The target is a Zn-dependent protease from Ahrensia.

Target sequence: MAIEDTTKDWADRFAPDITTLEGIAHLAYAALPQEFRTLTANVPIHISEFPSEDITDDLGLESPFDILGLFEGEGASGKWTPGKKSSGNKLTLFRRAILDYWCENDETLHDIITHIIINELGMHYGLSEIQIADIENALD

Starting nanobody, numbered sequentially along its chain: DVQLQESGGGLVQAGGSLRLSCAASGSLSSFHVVGWWRQAPGKEREFVARIFRIGNRNLADSVKGRFTISIDSAENTLALQMNRLKPEDTAVYYCFAVDSEEYWGQGTQVTVSS

A model of the two together, with the target as the first chain:
Amino acid sequence: MAIEDTTKDWADRFAPDITTLEGIAHLAYAALPQEFRTLTANVPIHISEFPSEDITDDLGLESPFDILGLFEGEGASGKWTPGKKSSGNKLTLFRRAILDYWCENDETLHDIITHIIINELGMHYGLSEIQIADIENALD
Amino acid sequence: DVQLQESGGGLVQAGGSLRLSCAASGSLSSFHVVGWWRQAPGKEREFVARIFRIGNRNLADSVKGRFTISIDSAENTLALQMNRLKPEDTAVYYCFAVDSEEYWGQGTQVTVSS
Repeated sequence: MAIEDTTKDWADRFAPDITTLEGIAHLAYAALPQEFRTLTANVPIHISEFPSEDITDDLGLESPFDILGLFEGEGASGKWTPGKKSSGNKLTLFRRAILDYWCENDETLHDIITHIIINELGMHYGLSEIQIADIENALD
Repeated sequence: DVQLQESGGGLVQAGGSLRLSCAASGSLSSFHVVGWWRQAPGKEREFVARIFRIGNRNLADSVKGRFTISIDSAENTLALQMNRLKPEDTAVYYCFAVDSEEYWGQGTQVTVSS
């Protein structure tokens, strides 16, 4: 193993773009427990640079960097029935906040995105905080 | 073994502001999630706001735009800034933290007069 090889590899790279994070999100979701994936099926996952100012104001955030992902829609609280697609539900991940967190913390992008997905979808599909924590603990 | 202690409750007029604090005996950053729930007289406890370990925040629809949740890492305290308070915000507010177990504070009373 040579330090020179590692440095050269990074010197020619750009920061992960939206397409890269979309790919990571897809892989992270596919690796989640089957029961979770069945519960949260058909929720599109999008990547944006930042939340809109309307979202930031509505949530009372001091900075757009304070939110890494946001679920919008009815989740499981509406008249959802098994096998029926919910056209209003979506999860948006925010690239700049994710990259900022990544820079500050000793975690992979895969793990960061995995936790965002579990937290946001779990909360809106009826999982308790302890159930979400159990899923996160099992992935470690 | 984890102890949570709320403070900052009190009586405030509608339209006013109040800031709740929660001190923890252990590091708040070690929990998967920390936050606030509230319980009005004769009602079930309801979710108010939470922060996940990765920093992502959720707030109840009824408080979005009015309440802000934050962690002061230097003081190891969880805060809930409550602005434009309404009489329906009157409740006992509980701090909570979750890892493999749930931990709750004793609660602090917030009363909003019209």

All structures and binding effects described here come from computation, not from measurement.

## Candidate 1: H32N and I54N

Problem: The binder's His32, in CDR1, rests against target Ala133 and hydrogen-bonds to Glu136 and Asn137. Its Ile54, in CDR2, sits among target Tyr101, His115 and Ile116. What happens if both become asparagine?

Solution: The pair is predicted to destabilize the complex greatly, and no reliable binding arrangement emerges. A polar amide may suit Ile54's largely nonpolar surroundings poorly, but either change could be responsible. The starting sequence remains the working design.

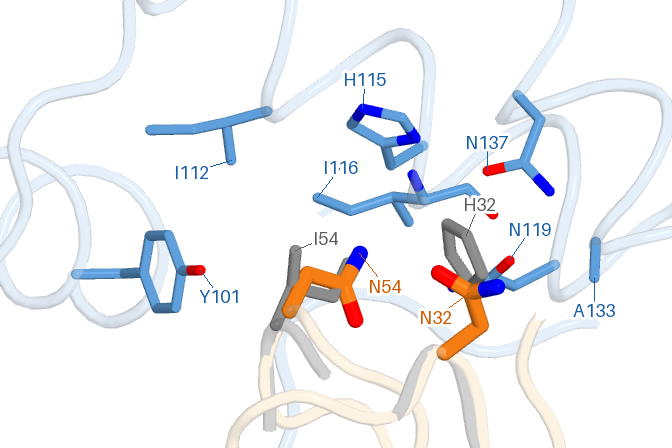
H32N and I54N on the earlier pose, with old side chains gray, new ones orange and target residues, including Tyr101, His115 and Asn137, blue. The close-ups each come from a single predicted structure, whose polar contacts are dashed; the description keeps to bonds found in a majority of the models.

## Candidate 2: F52Y and L59K

Problem: Binder Phe52 lies against target Asn119 and Met123, while binder Leu59 grazes the target's own Leu59. How do tyrosine and lysine compare?

Solution: They are predicted to destabilize the complex and are dropped. Tyr52 hydrogen-bonds to target Glu129, and Lys59 to the backbone of target Gly60. However, binder positions 50 and 52 both lose contact with target Met123, which may cost more than the new bonds return.

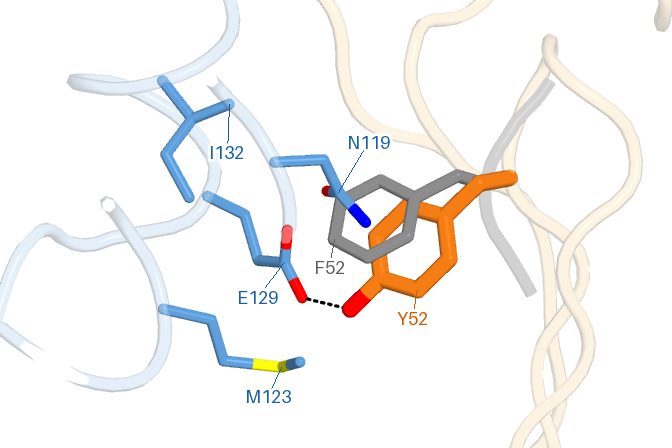
F52Y with target Asn119, Met123, Glu129 and Ile132.

## Candidate 3: N56I

Problem: The binder's Asn56 hydrogen-bonds to target Glu120 and the backbone of Leu68 and Gly69. What does isoleucine do here?

Solution: This change alone is predicted to destabilize the complex severely, leaving the binder's placement uncertain. Isoleucine's branched side chain cannot form hydrogen bonds, so it probably leaves the target's polar groups without a partner. Asn56 stays.

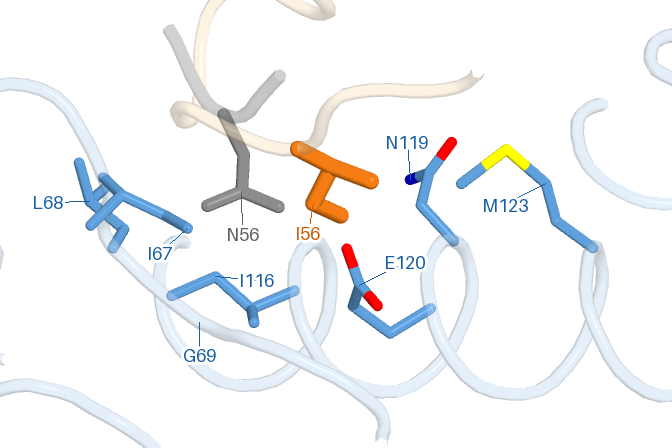
N56I with target Leu68, Gly69 and Glu120.

## Candidate 4: V33L and R50I

Problem: Binder Val33 touches target Glu129. Binder Arg50 forms a salt bridge with that glutamate and leans on target Met123. What follows from leucine at 33 and isoleucine at 50?

Solution: The changes are predicted to destabilize the complex, so neither is kept. Leu33 still meets Glu129, Ile50 still meets Met123, and binder Trp37 and Phe47 join in. The likely cost is electrostatic: Arg50's salt bridge disappears, as does one between binder Arg57 and target Asp66.

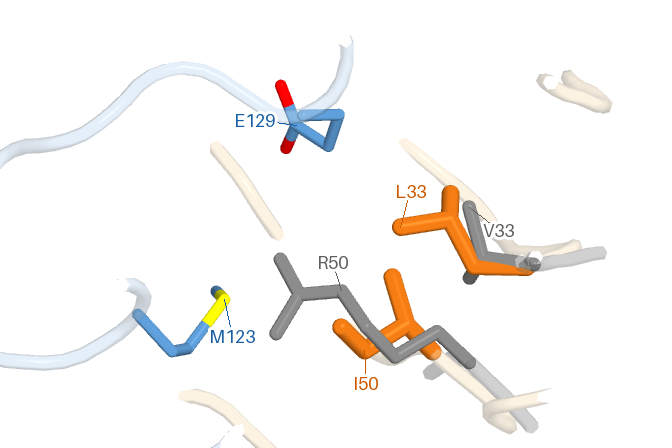
V33L and R50I with target Met123 and Glu129.

## Candidate 5: S100L

Problem: Ser100, in the binder's CDR3, only brushes target Ile130 and Asn137. Does leucine make a difference?

Solution: Predicted stability is about the same, and serine stays. Leu100 reaches target Asn137, while binder Arg57 loses its hold on target Asp66. A hydrocarbon side chain probably gains little from lying against a polar amide.

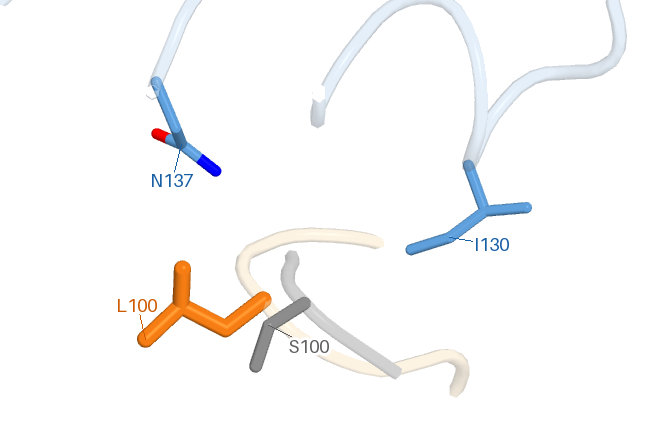
S100L with target Ile130 and Asn137.

## Candidate 6: G55R

Problem: The binder's Gly55 has no side chain and makes only faint contact with target Asp66. What happens with arginine in its place?

Solution: G55R is predicted to stabilize the complex and enters the working design. Arg55 forms salt bridges with target Asp100 and Glu104, lies along Leu68 and Tyr101, and hydrogen-bonds to the backbone of Phe65. Bringing a positive charge to this acidic helix seems to outweigh the loss of binder Arg57's bridge to Asp66.

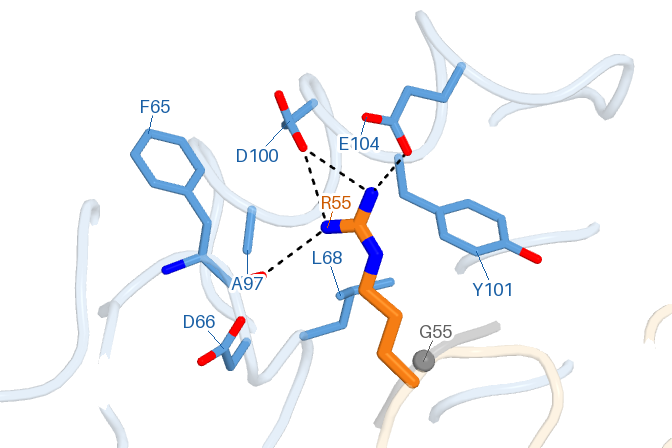
G55R with target Phe65, Leu68, Asp100, Tyr101 and Glu104.

## Candidate 7: R50L and R55Y

Problem: Binder Arg50 pairs with target Glu129, and binder Arg55 with target Asp100 and Glu104. How do leucine at 50 and tyrosine at 55 fare?

Solution: Together they are predicted to destabilize the complex sharply, and no dependable pose is found. Removing positive charge from both acidic sites is a plausible cause, though the effects cannot be separated. Both arginines remain.

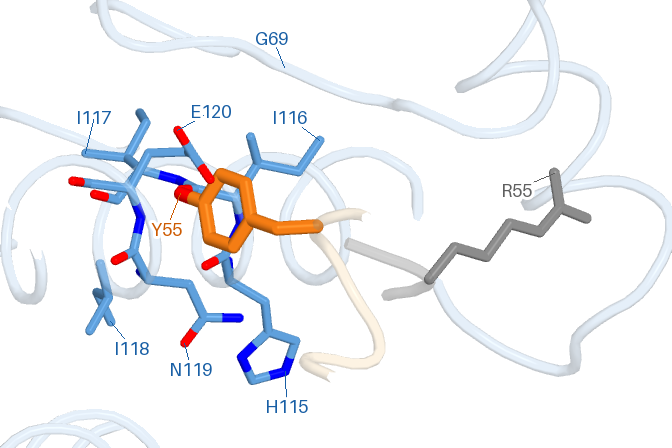
R55Y laid onto the earlier pose, with target Gly69, His115, Ile116 and Glu120.

## Candidate 8: F52Y and R55S

Problem: The binder's Phe52 contacts target Asn119 and Met123, and its Arg55 reaches target Asp100 and Glu104. What if they become tyrosine and serine?

Solution: A large destabilization is predicted, and the working design stands. The binder cannot be placed with confidence, so there are no new contacts to interpret. Serine cannot make arginine's salt bridges, but the tyrosine may contribute too.

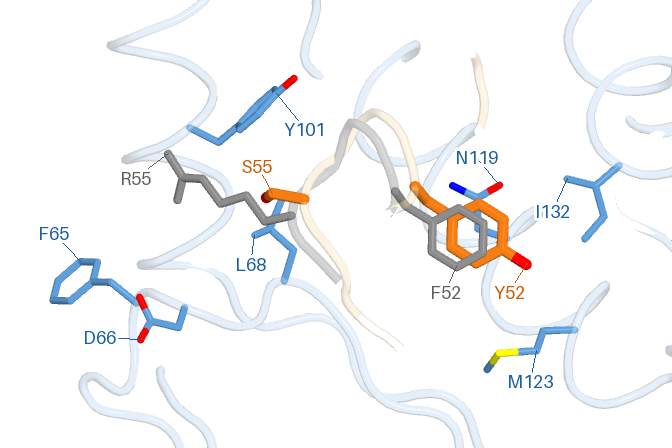
F52Y and R55S with target Leu68, Tyr101, Asn119 and Met123.

## Candidate 9: H32L and V98Q

Problem: Binder His32 hydrogen-bonds to target Glu136 and Asn137, while binder Val98 sits against target Glu129 and Ile130. What is the effect of leucine at 32 and glutamine at 98?

Solution: This combination is predicted to destabilize the complex greatly and is set aside, with no trustworthy pose. Leucine cannot supply the histidine's hydrogen bonds, and glutamine may fit poorly where compact valine sits. Either could explain the result.

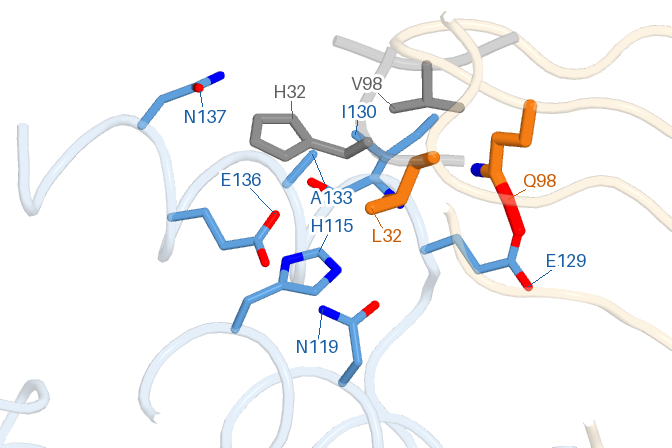
H32L and V98Q with target Glu129, Ile130, Glu136 and Asn137.

## Candidate 10: H32N and R57M

Problem: The binder's His32 meets target Ala133, Glu136 and Asn137, while its Arg57 now has no consistent partner. What do asparagine and methionine bring?

Solution: They are predicted to stabilize the complex, and both are carried forward. Asn32 preserves the hydrogen bonds to Glu136 and Asn137, Met57 finds a hydrophobic partner in target Leu61, and binder Gly65 bonds backbone to backbone with target Asp58. Neither change can take sole credit. Still, the tolerance of Asn32 here suggests that I54N is the main liability in candidate 1.

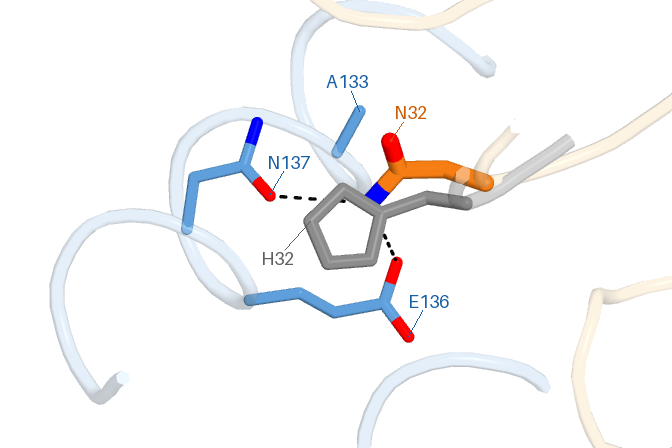
H32N with target Ala133, Glu136 and Asn137.

## Candidate 11: I54Y and S100E

Problem: Binder Ile54 nestles among target Tyr101, His115 and Ile116, and binder Ser100 skims target Ile130. How does the complex respond to tyrosine at 54 and glutamate at 100?

Solution: The pair is predicted to destabilize it and is not adopted. Glu100 hardly engages the target. Tyr54 gives up Ile116, reaches target Ile112 and hydrogen-bonds to Glu107. Meanwhile, binder Arg53 loses its salt bridge to Glu107 and binder Asn56 lets go of target Gly69, suggesting that the ring disturbs its neighbours.

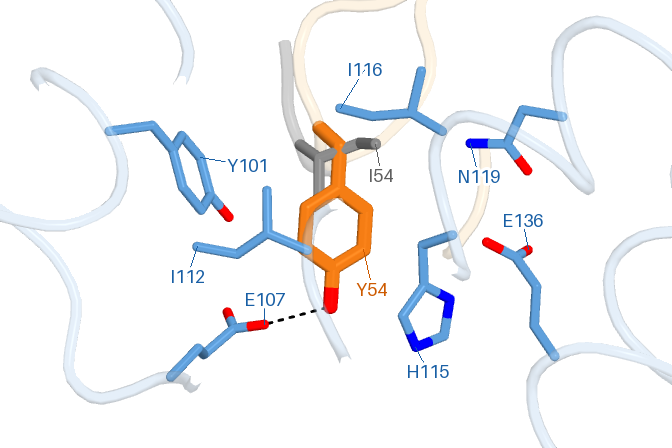
I54Y with target Tyr101, Glu107, Ile112 and His115.

## Candidate 12: I54L

Problem: Leucine has the same atoms as isoleucine but branches one carbon farther out. What happens when it replaces binder Ile54 against target Tyr101, His115 and Ile116?

Solution: The swap is predicted to destabilize the complex, so isoleucine stays. Leu54 makes no lasting target contact. Although contacts form elsewhere, binder Asn32 separates from target Ala133, Glu136 and Asn137. Shape appears to matter here as well as hydrophobicity, perhaps by setting how the whole binder sits.

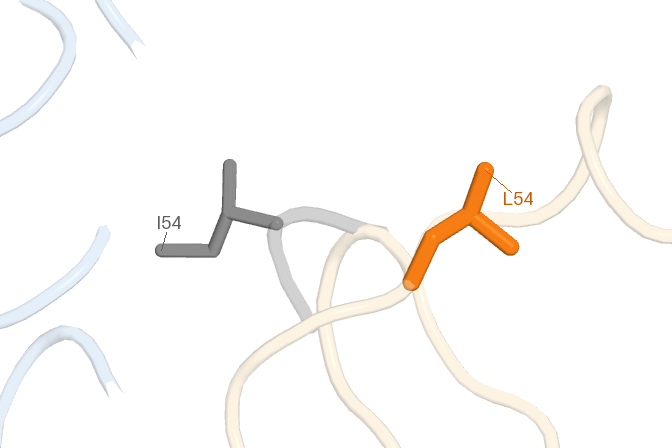
I54L with the old binder laid onto the new pose and no target residues drawn.

## Candidate 13: I54Y

Problem: Binder Ile54 still touches target Tyr101, His115 and Ile116. What does tyrosine do there on its own?

Solution: It is predicted to destabilize the complex strongly and is discarded. As in candidate 11, Tyr54 bonds to target Glu107 while the binder's Arg53 and Asn56 lose contacts, again pointing to excess bulk. The milder outcome there hints that S100E helps, although its sparse contacts do not explain how.

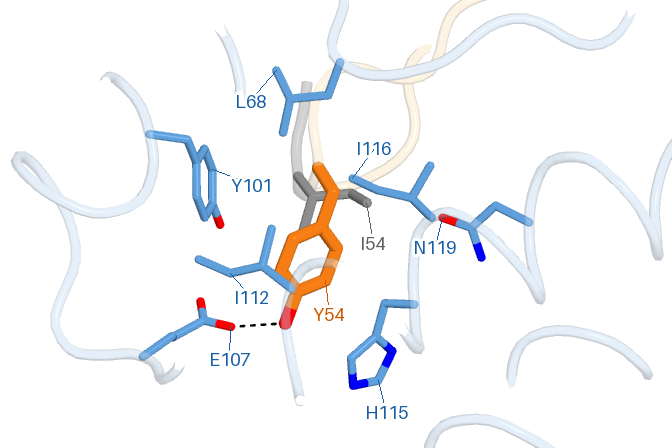
I54Y with target Leu68, Tyr101, Glu107 and His115.

## Candidate 14: N32F and R55G

Problem: The binder's Asn32 hydrogen-bonds to target Glu136 and Asn137, and its Arg55 pairs with target Asp100 and Glu104. What comes of phenylalanine at 32 and glycine at 55?

Solution: The complex is predicted to be much less stable, and the working design is unchanged. Phe32 covers target Ala133, Glu136 and Asn137 without hydrogen bonding, while Gly55 scarcely reaches target Asp66. Losing polar interactions at both sites is the probable cause.

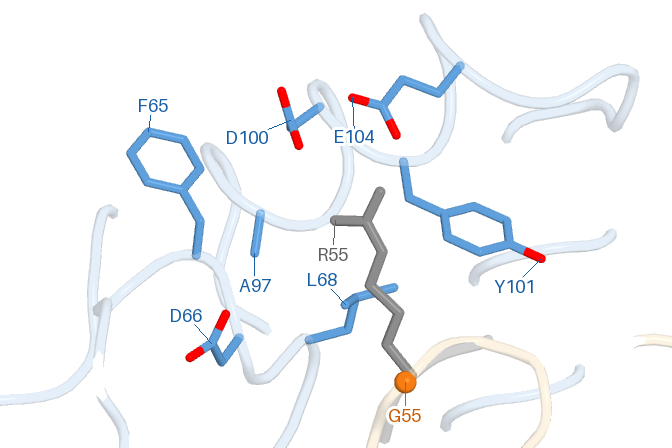
R55G with target Asp66, Asp100, Tyr101 and Glu104.

## Candidate 15: R55N and N56S

Problem: Binder Arg55 bridges to target Asp100 and Glu104, and binder Asn56 bonds to target Gly69 and Glu120. How do the shorter asparagine and serine compare?

Solution: They are predicted to leave stability essentially unchanged and are not kept. Asn55 only grazes the target loop from Asp66 to Leu68, but Ser56 retains the hydrogen bond to Glu120. Extra packing by binder Arg50 and Phe52 may offset the lost salt bridges, though the contacts do not fully explain the tie. Arg55 thus appears dispensable in some settings.

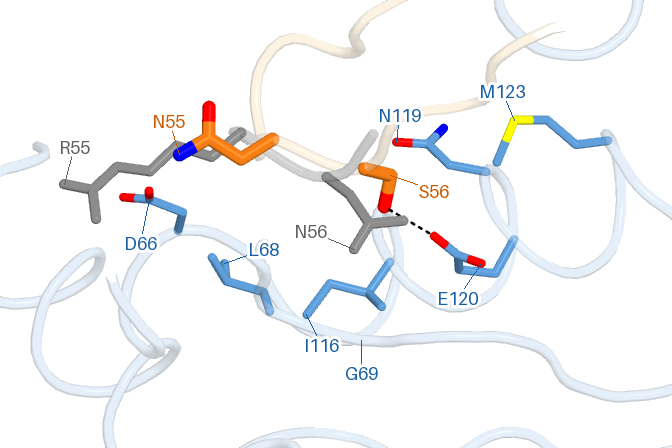
R55N and N56S with target Asp66, Leu68, Gly69 and Glu120.

## Candidate 16: F52S and S100E

Problem: Binder Phe52 rests on target Asn119 and Met123, and binder Ser100 lightly touches target Ile130. What happens with serine at 52 and glutamate at 100?

Solution: These changes are predicted to stabilize the complex greatly, and both join the working design. Ser52 hydrogen-bonds to target His115, while Glu100 stays at the fringe. Binder Arg50 gains a hydrogen bond to target Asn119, and binder Phe47 and Ile54 settle against target Met123 and Leu68, respectively. Removing the ring may let the surfaces fit more closely, but F52S is never tested alone and S100E may share the credit.

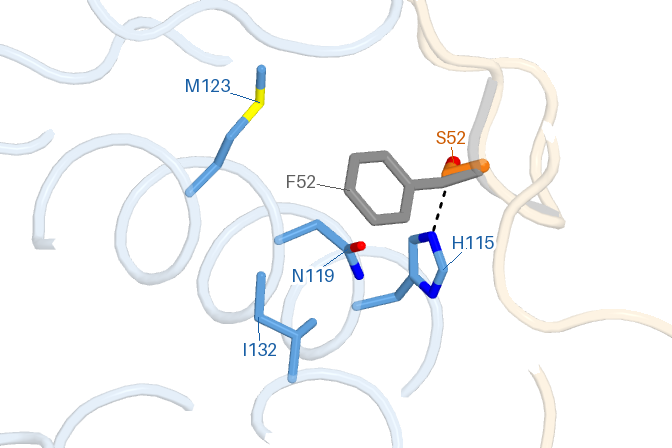
F52S with target His115, Asn119, Met123 and Ile132.

## Candidate 17: S52Q and I54A

Problem: The binder's Ser52 bonds to target His115, and its Ile54 contacts target Leu68, Tyr101, His115 and Ile116. What if they become glutamine and alanine?

Solution: The pair is predicted to destabilize the complex heavily and is rejected. Gln52 bonds to the His115 backbone and touches target Asn119, but Ala54 finds no regular partner, and binder Asn32 and Val33 lose contacts. Alanine probably underfills the site, while the longer glutamine may shift the loop.

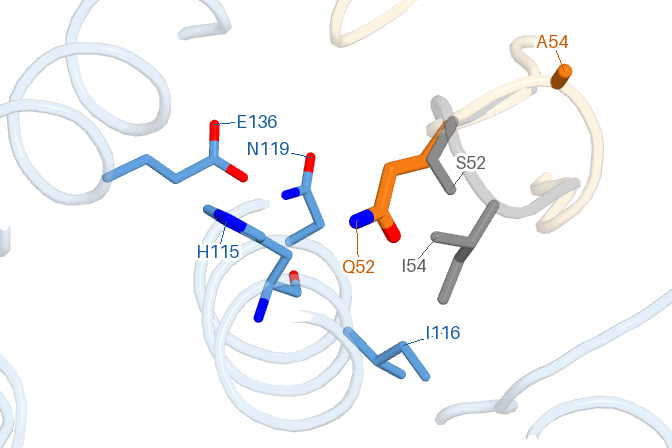
S52Q and I54A, with the old binder laid onto the new pose, beside target His115, Ile116, Asn119 and Glu136.

## What the predictions favor

Candidate 16 is the best design overall. It carries H32N, F52S, G55R, R57M and S100E, and is predicted to form a far more stable complex than the starting nanobody, with a confidently modelled interface.

Final sequence: DVQLQESGGGLVQAGGSLRLSCAASGSLSSFNVVGWWRQAPGKEREFVARISRIRNMNLADSVKGRFTISIDSAENTLALQMNRLKPEDTAVYYCFAVDEEEYWGQGTQVTVSS

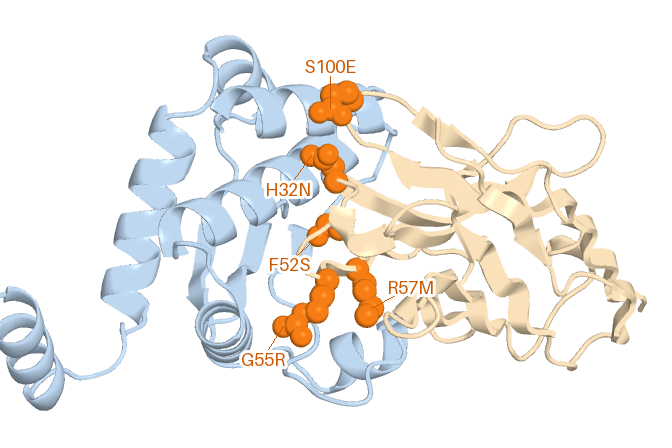
The final complex, with the target pale blue, the binder pale orange and side chains that differ from the start as orange spheres.

The predictions favor an interface led by the binder's CDR2, with isoleucine at 54 fitted against target Leu68, Tyr101, His115 and Ile116. Around it, binder Arg50, Arg53 and Arg55 complement the target's acidic Glu129, Glu107 and the Asp100 and Glu104 pair, respectively. Arg55 improves on glycine, although asparagine there does about as well as arginine when combined with Ser56.

Compact hydrogen-bonding side chains are favored at binder position 56, facing target Glu120, and at 32, where histidine or asparagine meets target Glu136 and Asn137. Serine at 52, facing target His115, is favored at least alongside binder Glu100. Nonpolar binder residues complete the surface: Met57 meets target Leu61, Phe47 meets target Met123, and Val33, Phe96 and Val98 surround target Glu129.

The predictions argue against enlarging or reshaping binder Ile54 and against making position 56 nonpolar. On the weaker evidence of paired changes, they also disfavor a small or polar residue at 54, hydrophobic replacements at 32 or 50, and tyrosine or glutamine at 52.